The target is profilin from Carpediemonas membranifera.

Target sequence: MSWQEYVDVQLLSTGTLRHAAILGHAGDVWATSNGFNIDQAEIAKIIKGHDDFSILQTGGLTLNGMKYTFIRGDDKTLYMKKLTNGVFLRKTQQAIIVGVHDDQQVPEPAALTVAKLGDYLESVGY

Starting minibinder sequence: QLFSALRFLSYEQLLALFRKNPDVAEQVYEVIKRIYKRLKDAEDGDELSEEERRRLRRFNFKLIMAQLDFMKEQAKAKKQ

Predicted complex (target, then binder):
Amino acid sequence: MSWQEYVDVQLLSTGTLRHAAILGHAGDVWATSNGFNIDQAEIAKIIKGHDDFSILQTGGLTLNGMKYTFIRGDDKTLYMKKLTNGVFLRKTQQAIIVGVHDDQQVPEPAALTVAKLGDYLESVGY
Amino acid sequence: QLFSALRFLSYEQLLALFRKNPDVAEQVYEVIKRIYKRLKDAEDGDELSEEERRRLRRFNFKLIMAQLDFMKEQAKAKKQ
């Protein structure tokens, strides 16, 4: 299964996410949904934010032209919001799974979608 | 046909089915891809009603959640 298949099939086809991406810790995009662009600086900020929430709490995070405010996080997953839009950021050993929901989607199924793929990738060393 | 039968199974029943029949789990991946392609191809058309789209998305969600958990179980079993 290719990285683009993970985005298209395991993430987007659930209907729980508006946009999705899988990123490498080196600041590279392994796969992304159409029209969803994340640059290297934003990827680096996501990684730093997983280690230190204050970076995201004070500065927020811009993804694909939308600035999100930090809501909560744990050692694996961050959740950030802009109005009714939200983003889940799951860090694994080698990757970051990005899942964006809008007002047509409920946050809890979106969180589960991102978490399940993240748990699987972690289990196979990614 | 297999497709229609799977719609009546709960998440737990799907996972149990995959554990007992790993070849079915592989076939389910093709089912998931077919559903996604159908939803994508009908996105701007009138081929599917909104309710039909919702039913297919809910079904796909259940299939994917069970498949990912099964794949994780398989990966952990191979490490032992």
């Amino acid at each position: 299964m290719s990285w683009q298949e993970y985005v298209d099939v395991q993430l987007l086809s659930t209907g729980t996410l508006r946009h999705a991406a899988i990123l490498g810790h080196a600041g590279d995009v392994w796969a992304t949904s159409n029209g969803f662009n994340i640059d290297q600086a934003e990827i680096a900020k996501i990684i730093k934010g997983h280690d230190d929430f204050s970076i995201l709490q004070t500065g927020g995070l811009t993804l694909n032209g939308m600035k999100y405010t930090f809501i909560r996080g744990d050692d694996k997953t961050l959740y950030m919001k802009k109005l009714t839009n939200g983003v889940f950021l799951r860090k694994t050993q080698q990757a970051i799974i990005v899942g964006v929901h809008d007002d047509q989607q409920v946050p809890e199924p979106a969180a589960l979608t991102v978490a399940k793929l993240g748990d699987y990738l972690e289990s196979v060393g990614y | 046909q297999l497709f229609s039968a799977l719609r009546f199974l709960s998440y737990e029943q799907l996972l149990a089915l995959f554990r007992k029949n790993p070849d079915v789990a592989e076939q389910v991946y093709e089912v998931i891809k077919r559903i996604y392609k159908r939803l994508k191809d009908a996105e701007d058309g009138d081929e599917l009603s909104e309710e039909e789209r919702r039913r297919l998305r809910r079904f796909n969600f259940k299939l994917i959640m069970a498949q990912l958990d099964f794949m994780k179980e398989q990966a952990k079993a191979k490490k032992q």

Every structure and every verdict on binding that follows comes from computation, not measurement.

## Mutant 1: Phe61Tyr

Phe61, in the binder's fourth helix, rests against target residues Thr14, Thr16, Pro109 and Leu112. In the prediction, the Phe61Tyr variant looks like neither a better nor a worse binder than the incumbent, the best design so far, which here is the starting sequence. Tyrosine keeps the first three contacts and loses Leu112, while binder Tyr36 slips off target Leu12. The shared ring probably does most of the work. The substitution is not kept.

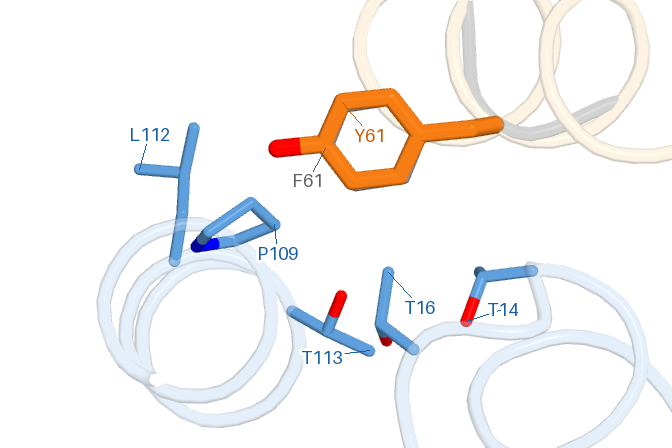
Phe61Tyr beside target Thr14, Thr16, Pro109 and Leu112, with the old side chain gray, the new one orange and target residues blue. Throughout, dashed lines are the polar contacts of just the one model drawn; the discussion ignores those that don't recur across predictions.

## Mutant 2: Ile64Tyr

One turn along the same helix, Ile64 lies against target Gln10 and Thr14. For Ile64Tyr, predicted binding is much lower, and the mutant is discarded. No reliable bound arrangement emerges, so its contacts cannot be read. A plausible inference is that a space suited to a compact aliphatic side chain cannot take a long, rigid phenol.

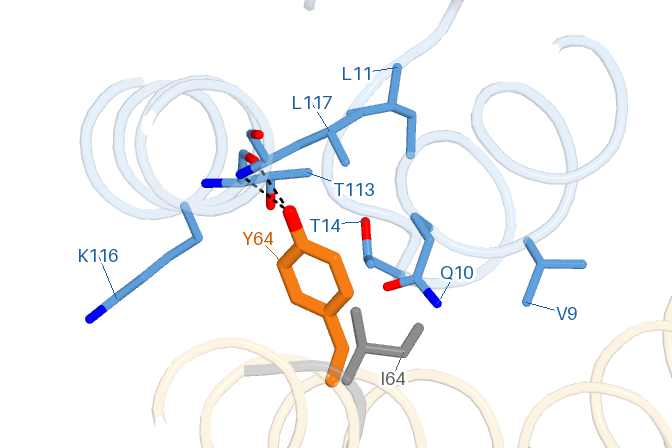
Ile64Tyr among target Val9, Gln10, Thr14 and Leu117.

## Mutant 3: Lys79His

Lys79, near the binder's C-terminus, forms a hydrogen bond to the backbone of target Ser123. Here Lys79His keeps predicted binding steady, and the incumbent stays. Histidine makes no lasting contact with the target. The lost bond seems to be worth little, as is common at an exposed edge where water competes for the same groups.

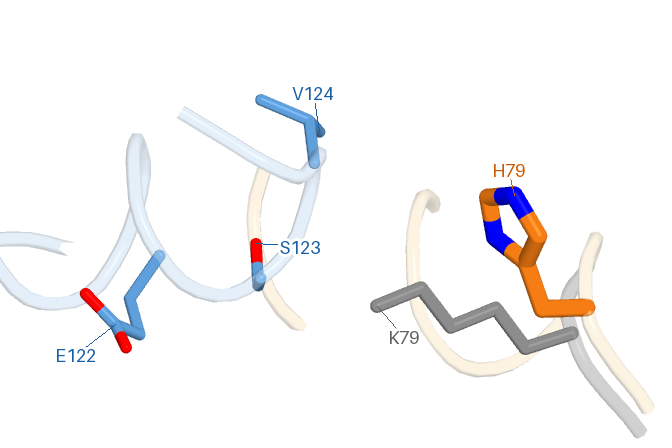
Lys79His near target Glu122, Ser123 and Val124.

## Mutant 4: Tyr29Lys/Ile64Tyr/Met71Val

Tyr29, in the binder's third helix, touches target Met1 and Val9 and hydrogen-bonds to Glu5. In the fourth helix, Ile64 meets target Gln10 and Thr14, and Met71 meets target Tyr120. This combination is a heavy loser for predicted binding and is dropped. The complex cannot be modelled with confidence. Ile64Tyr does comparable damage alone, so the result says little about the other two substitutions, except that they do not rescue it.

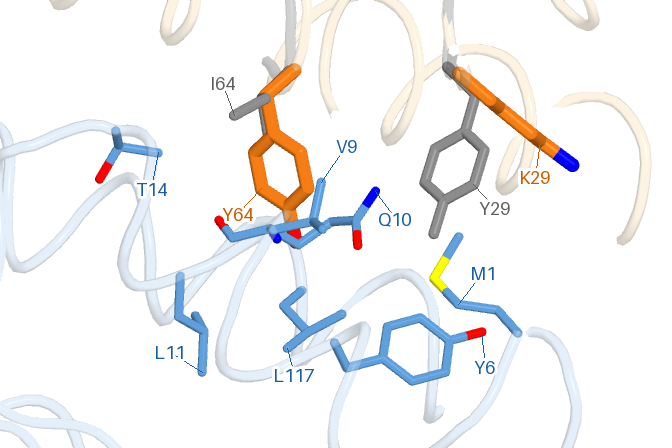
Ile64Tyr and Tyr29Lys, laid onto the earlier design's pose, near target Met1, Val9, Gln10 and Thr14.

## Mutant 5: Tyr36Phe

Tyr36, in the third helix, covers target Asp8, Leu12 and Ser13. The predicted interface of Tyr36Phe is likely about as good as the incumbent's, and the substitution is not adopted. Phenylalanine holds Asp8 and Ser13 but not Leu12, and binder Tyr29 loses touch with target Val9. The hydroxyl appears dispensable as long as the ring remains.

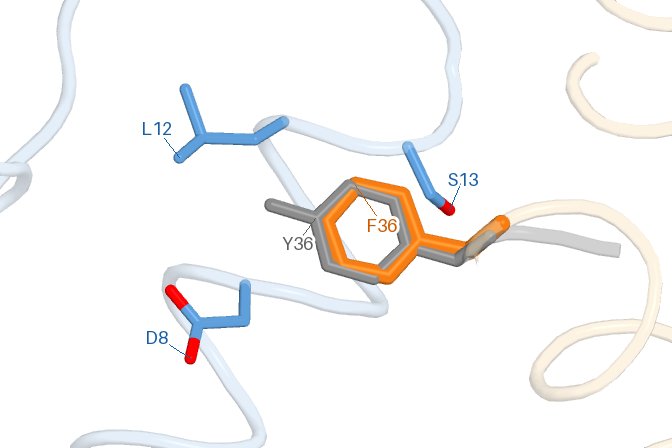
Tyr36Phe with target Asp8, Leu12 and Ser13.

## Mutant 6: Met65Arg

Met65, in the fourth helix, lies along target Leu112, Thr113 and Lys116. The Met65Arg variant looks like a far worse binder than the incumbent in the prediction, and is rejected. With no dependable pose, the explanation is conjecture. Arginine would bring a bulky positive group close to Lys116, and would be costly to strip of water against Leu112.

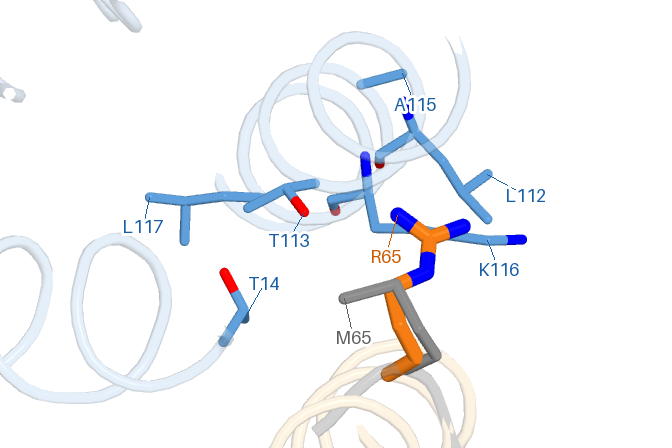
Met65Arg, laid onto the earlier design's pose, beside target Leu112, Thr113 and Lys116.

## Mutant 7: Phe61Tyr/Ile64Met/Leu68Arg

All three positions share a face of the fourth helix. Phe61 touches target Thr14, Thr16, Pro109 and Leu112; Ile64 touches target Gln10 and Thr14; and Leu68 sits among target Gln10, Lys116, Leu117 and Tyr120. For this mutant, computed binding is much lower, and nothing is carried forward. Its placement on the target is uncertain. Since Phe61Tyr is harmless alone, suspicion falls on the other two. Burying arginine near Leu117 and Lys116 looks especially unfavorable, but its effect cannot be separated from that of Ile64Met.

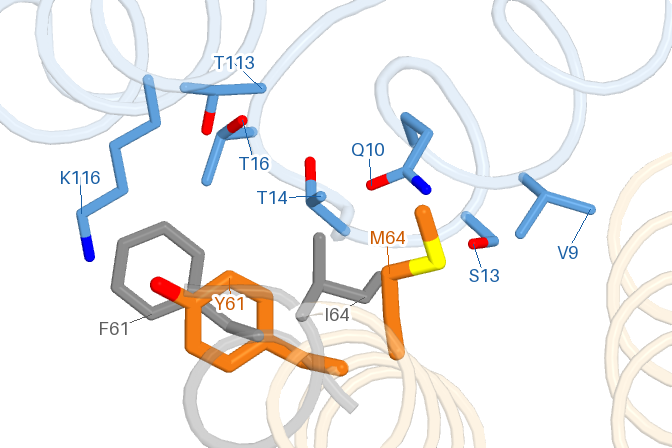
Phe61Tyr and Ile64Met near target Gln10, Thr14 and Thr16.

## Mutant 8: Lys72Thr

Lys72, further along the fourth helix, leans on target Asp119 and Tyr120. Here Lys72Thr raises predicted binding, and the mutant becomes the incumbent. Threonine forms a hydrogen bond to the backbone of Tyr120. Elsewhere, binder Tyr36 trades target Leu12 for Val9, binder Tyr29 leaves Val9, and binder Gln67 loses its hydrogen bond to target Gln10. A short, less flexible side chain may let the helix settle more comfortably, although these scattered shifts make it hard to credit one bond.

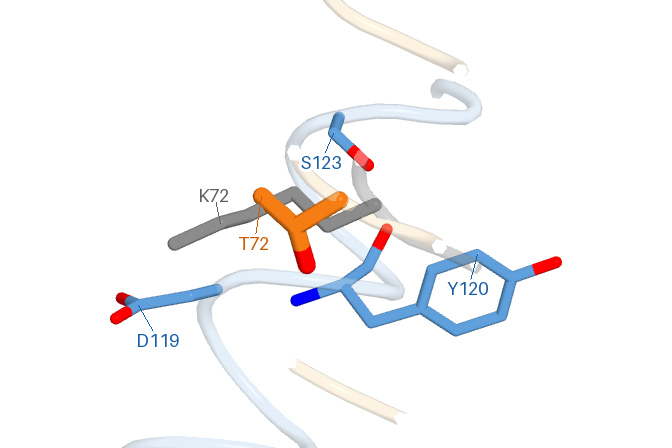
Lys72Thr beside target Asp119, Tyr120 and Ser123.

## Mutant 9: Phe61Tyr/Met65Ser/Lys79His

In the incumbent, Phe61 touches target Thr14, Thr16 and Pro109, Met65 touches target Leu112, Thr113 and Lys116, and Lys79 bonds to the backbone of target Ser123. This trio is a predicted winner for binding, and all three substitutions join Thr72 in the new incumbent. Tyr61 keeps the ring's three partners, Ser65 touches only Lys116, and His79 just grazes Ser123.

The contacts do not explain the gain. Phe61Tyr and Lys79His were each neutral in the starting design, which makes relief of crowding by serine an attractive idea. Met65Ser is not tested alone, however, and the substitutions may act together.

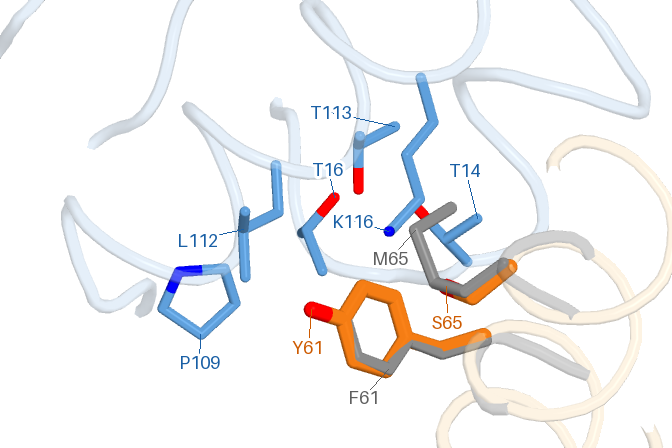
Phe61Tyr and Met65Ser with target Thr14, Thr16, Pro109, Leu112 and Lys116.

## Mutant 10: Tyr29Phe

Binder Tyr29 now touches only target Met1. The modelled interface of Tyr29Phe is likely equal to that of the incumbent, which stays in place. Phenylalanine makes the same contact. With the earlier hydrogen bond to target Glu5 already absent, the hydroxyl presumably has little to contribute.

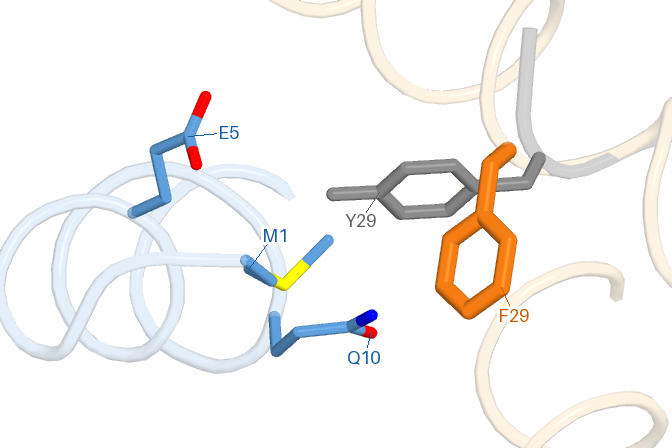
Tyr29Phe near target Met1, Glu5 and Gln10.

## Mutant 11: Tyr29Phe/Thr72Ala/Gln74Glu

Tyr29 touches target Met1, Thr72 in the incumbent rests on target Asp119, and Gln74, also in the fourth helix, has no regular target partner. The variant looks like a worse binder than the incumbent, as computed, and is set aside. Phe29 keeps Met1, Ala72 touches target Tyr120 instead of Asp119, and Glu74 stays clear of the target. Tyr29Phe is neutral alone, so the cost probably comes from losing threonine's hydroxyl and branch, from the added negative charge, or from both.

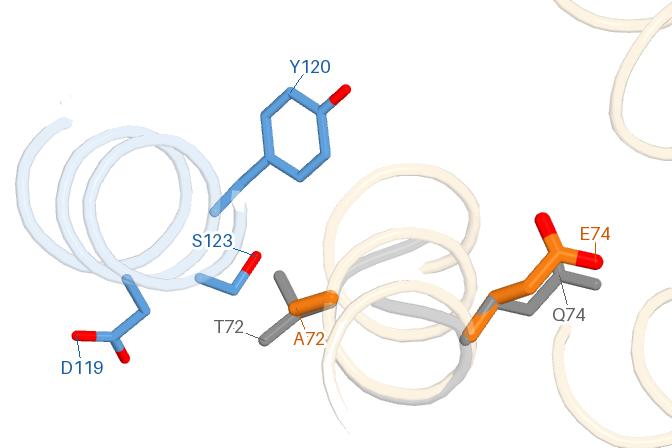
Thr72Ala and Gln74Glu with target Asp119, Tyr120 and Ser123.

## Mutant 12: Tyr36Lys/Arg57Gln/Ser65Asp

Tyr36 covers target Asp8, Val9 and Ser13. In the fourth helix, Arg57 reaches target Gly15 and Ser65 touches target Lys116. For this combination, predicted binding is far lower, and the incumbent is unchanged.

Lys36 retains Asp8 and Ser13, Gln57 only brushes target Thr14 and Gly15, and Asp65 forms a salt bridge with Lys116. Binder Tyr29 and Ile32 pick up Val9 and binder Ile64 gains Ser13, while binder Tyr61 loses target Pro109. The loss of a ring, weaker packing near Gly15 or the cost of desolvating aspartate could each contribute. A new salt bridge is no guarantee of a better prediction.

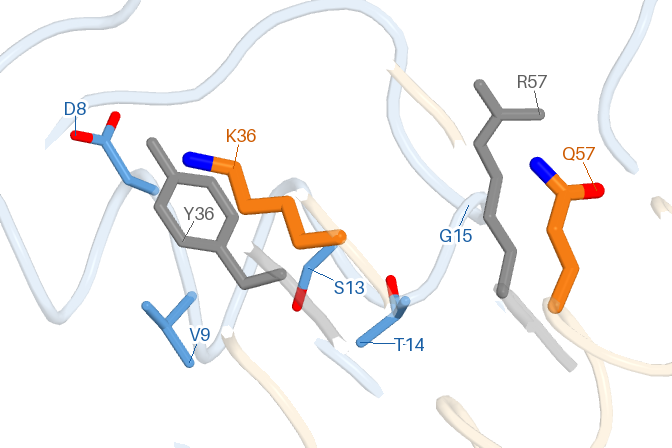
Tyr36Lys and Arg57Gln near target Asp8, Val9, Ser13, Thr14 and Gly15.

## Mutant 13: Leu68Val

Binder Leu68 nestles against target Lys116, Leu117 and Tyr120. Here Leu68Val lowers predicted binding, so leucine is retained. Valine reaches only Lys116. Binder Ile64 gains target Thr14 and binder Thr72 gains Tyr120, while binder Tyr36 loses target Val9. Valine is probably too short to fill this hydrophobic recess, and it is also less favorable in a helix.

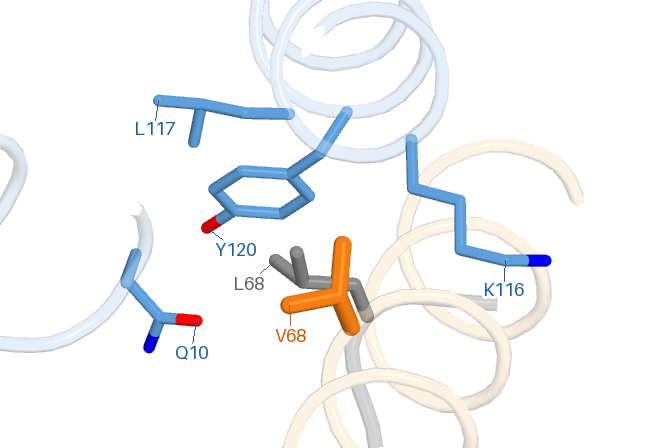
Leu68Val among target Gln10, Lys116, Leu117 and Tyr120.

## Mutant 14: Tyr11Glu/Glu12Asp/Tyr61Val

In the binder's second helix, Tyr11 only skims target Lys116 and Glu12 has no stable target contact. Tyr61 spans target Thr14, Thr16 and Pro109. This mutant is a predicted loser by a wide margin and is not kept.

Glu11 forms a salt bridge with Lys116, Asp12 remains unengaged, and Val61 holds only Thr14. Binder Ser65 gains a hydrogen bond to Lys116 and binder Leu68 reaches target Gln10, while binder Tyr36 loses target Val9. Removing the ring at 61 is a likely cause, although the second-helix substitutions could also disturb the binder's fold.

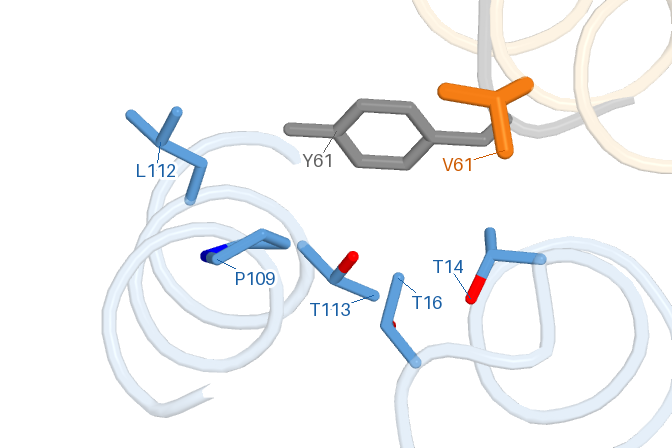
Tyr61Val beside target Thr14, Thr16 and Pro109.

## Mutant 15: Met71Ala

Binder Met71 lies against target Tyr120. The computed interface of Met71Ala is likely on a par with the incumbent's, and methionine stays. Alanine still touches Tyr120, which suggests that the useful contact is made close to the helix backbone and that the rest of the side chain adds little.

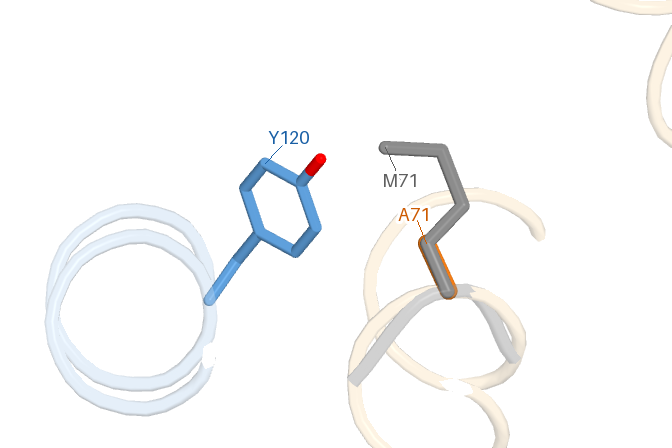
Met71Ala next to target Tyr120.

## Mutant 16: Leu2Phe

Leu2, in the binder's first helix, makes no persistent contact with the target. In the prediction, Leu2Phe looks like neither a better nor a worse binder than the incumbent, and is not taken up. Phenylalanine is likewise out of contact, though binder Thr72 picks up target Tyr120. The position is probably too remote to matter much.

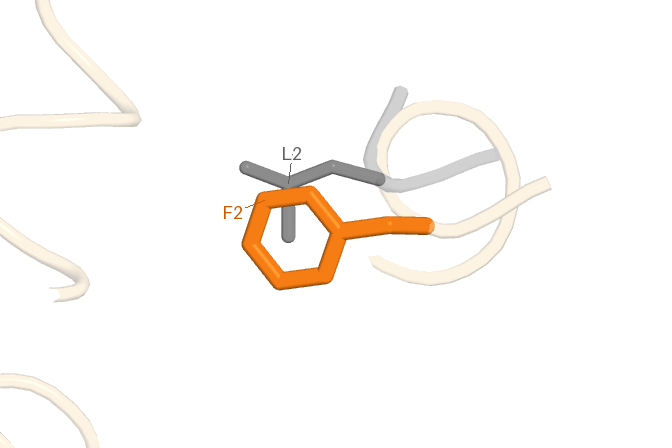
Leu2Phe, with no target residue close enough to be drawn.

## What the target asks of a binder

The best design overall is mutant 9, which differs from the start by Phe61Tyr/Met65Ser/Lys72Thr/Lys79His. It is predicted to bind far better than the starting design, and its interface is modelled with confidence.

Final sequence: QLFSALRFLSYEQLLALFRKNPDVAEQVYEVIKRIYKRLKDAEDGDELSEEERRRLRRFNYKLISAQLDFMTEQAKAKHQ

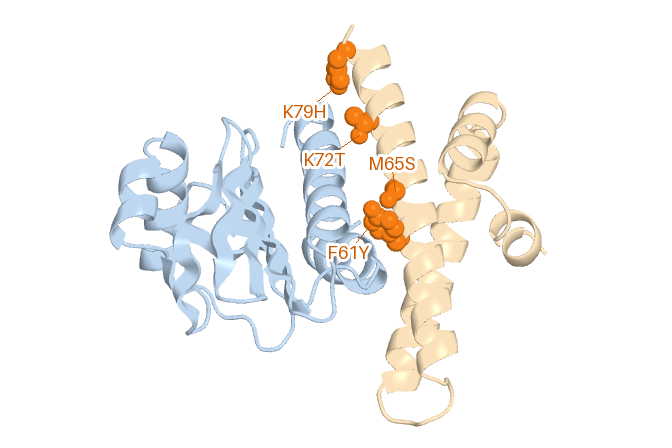
The whole final complex, with the target pale blue, the binder pale orange and the side chains that differ from the start as orange spheres.

The predictions favor a binder whose fourth helix lies across the target's N-terminal and C-terminal helices. At binder position 61 they favor an aromatic ring over target Thr14, Thr16 and Pro109; at 64, compact isoleucine against target Gln10; and at 68, leucine long enough to reach target Leu117 and Tyr120. Threonine is preferred to lysine at 72, and small, neutral serine suits 65, at least alongside Tyr61 and His79.

In the third helix, either tyrosine or phenylalanine serves at 29 and 36. Binder Asn60 hydrogen-bonds to target Ser13 and binder Asp69 pairs with target Lys116 in both the starting and final designs, though neither is tested by substitution. Binder positions 2, 71 and 79 tolerate the single changes tried.

The predictions argue against tyrosine at 64, arginine at 65 and valine at 68. Less directly, because the evidence comes from combined substitutions, they discourage arginine at 68 and the loss of the rings at 36 and 61. Both mutants that add a salt bridge to target Lys116 also give up a ring and fare far worse, so well-fitted packing appears to be the first thing to preserve.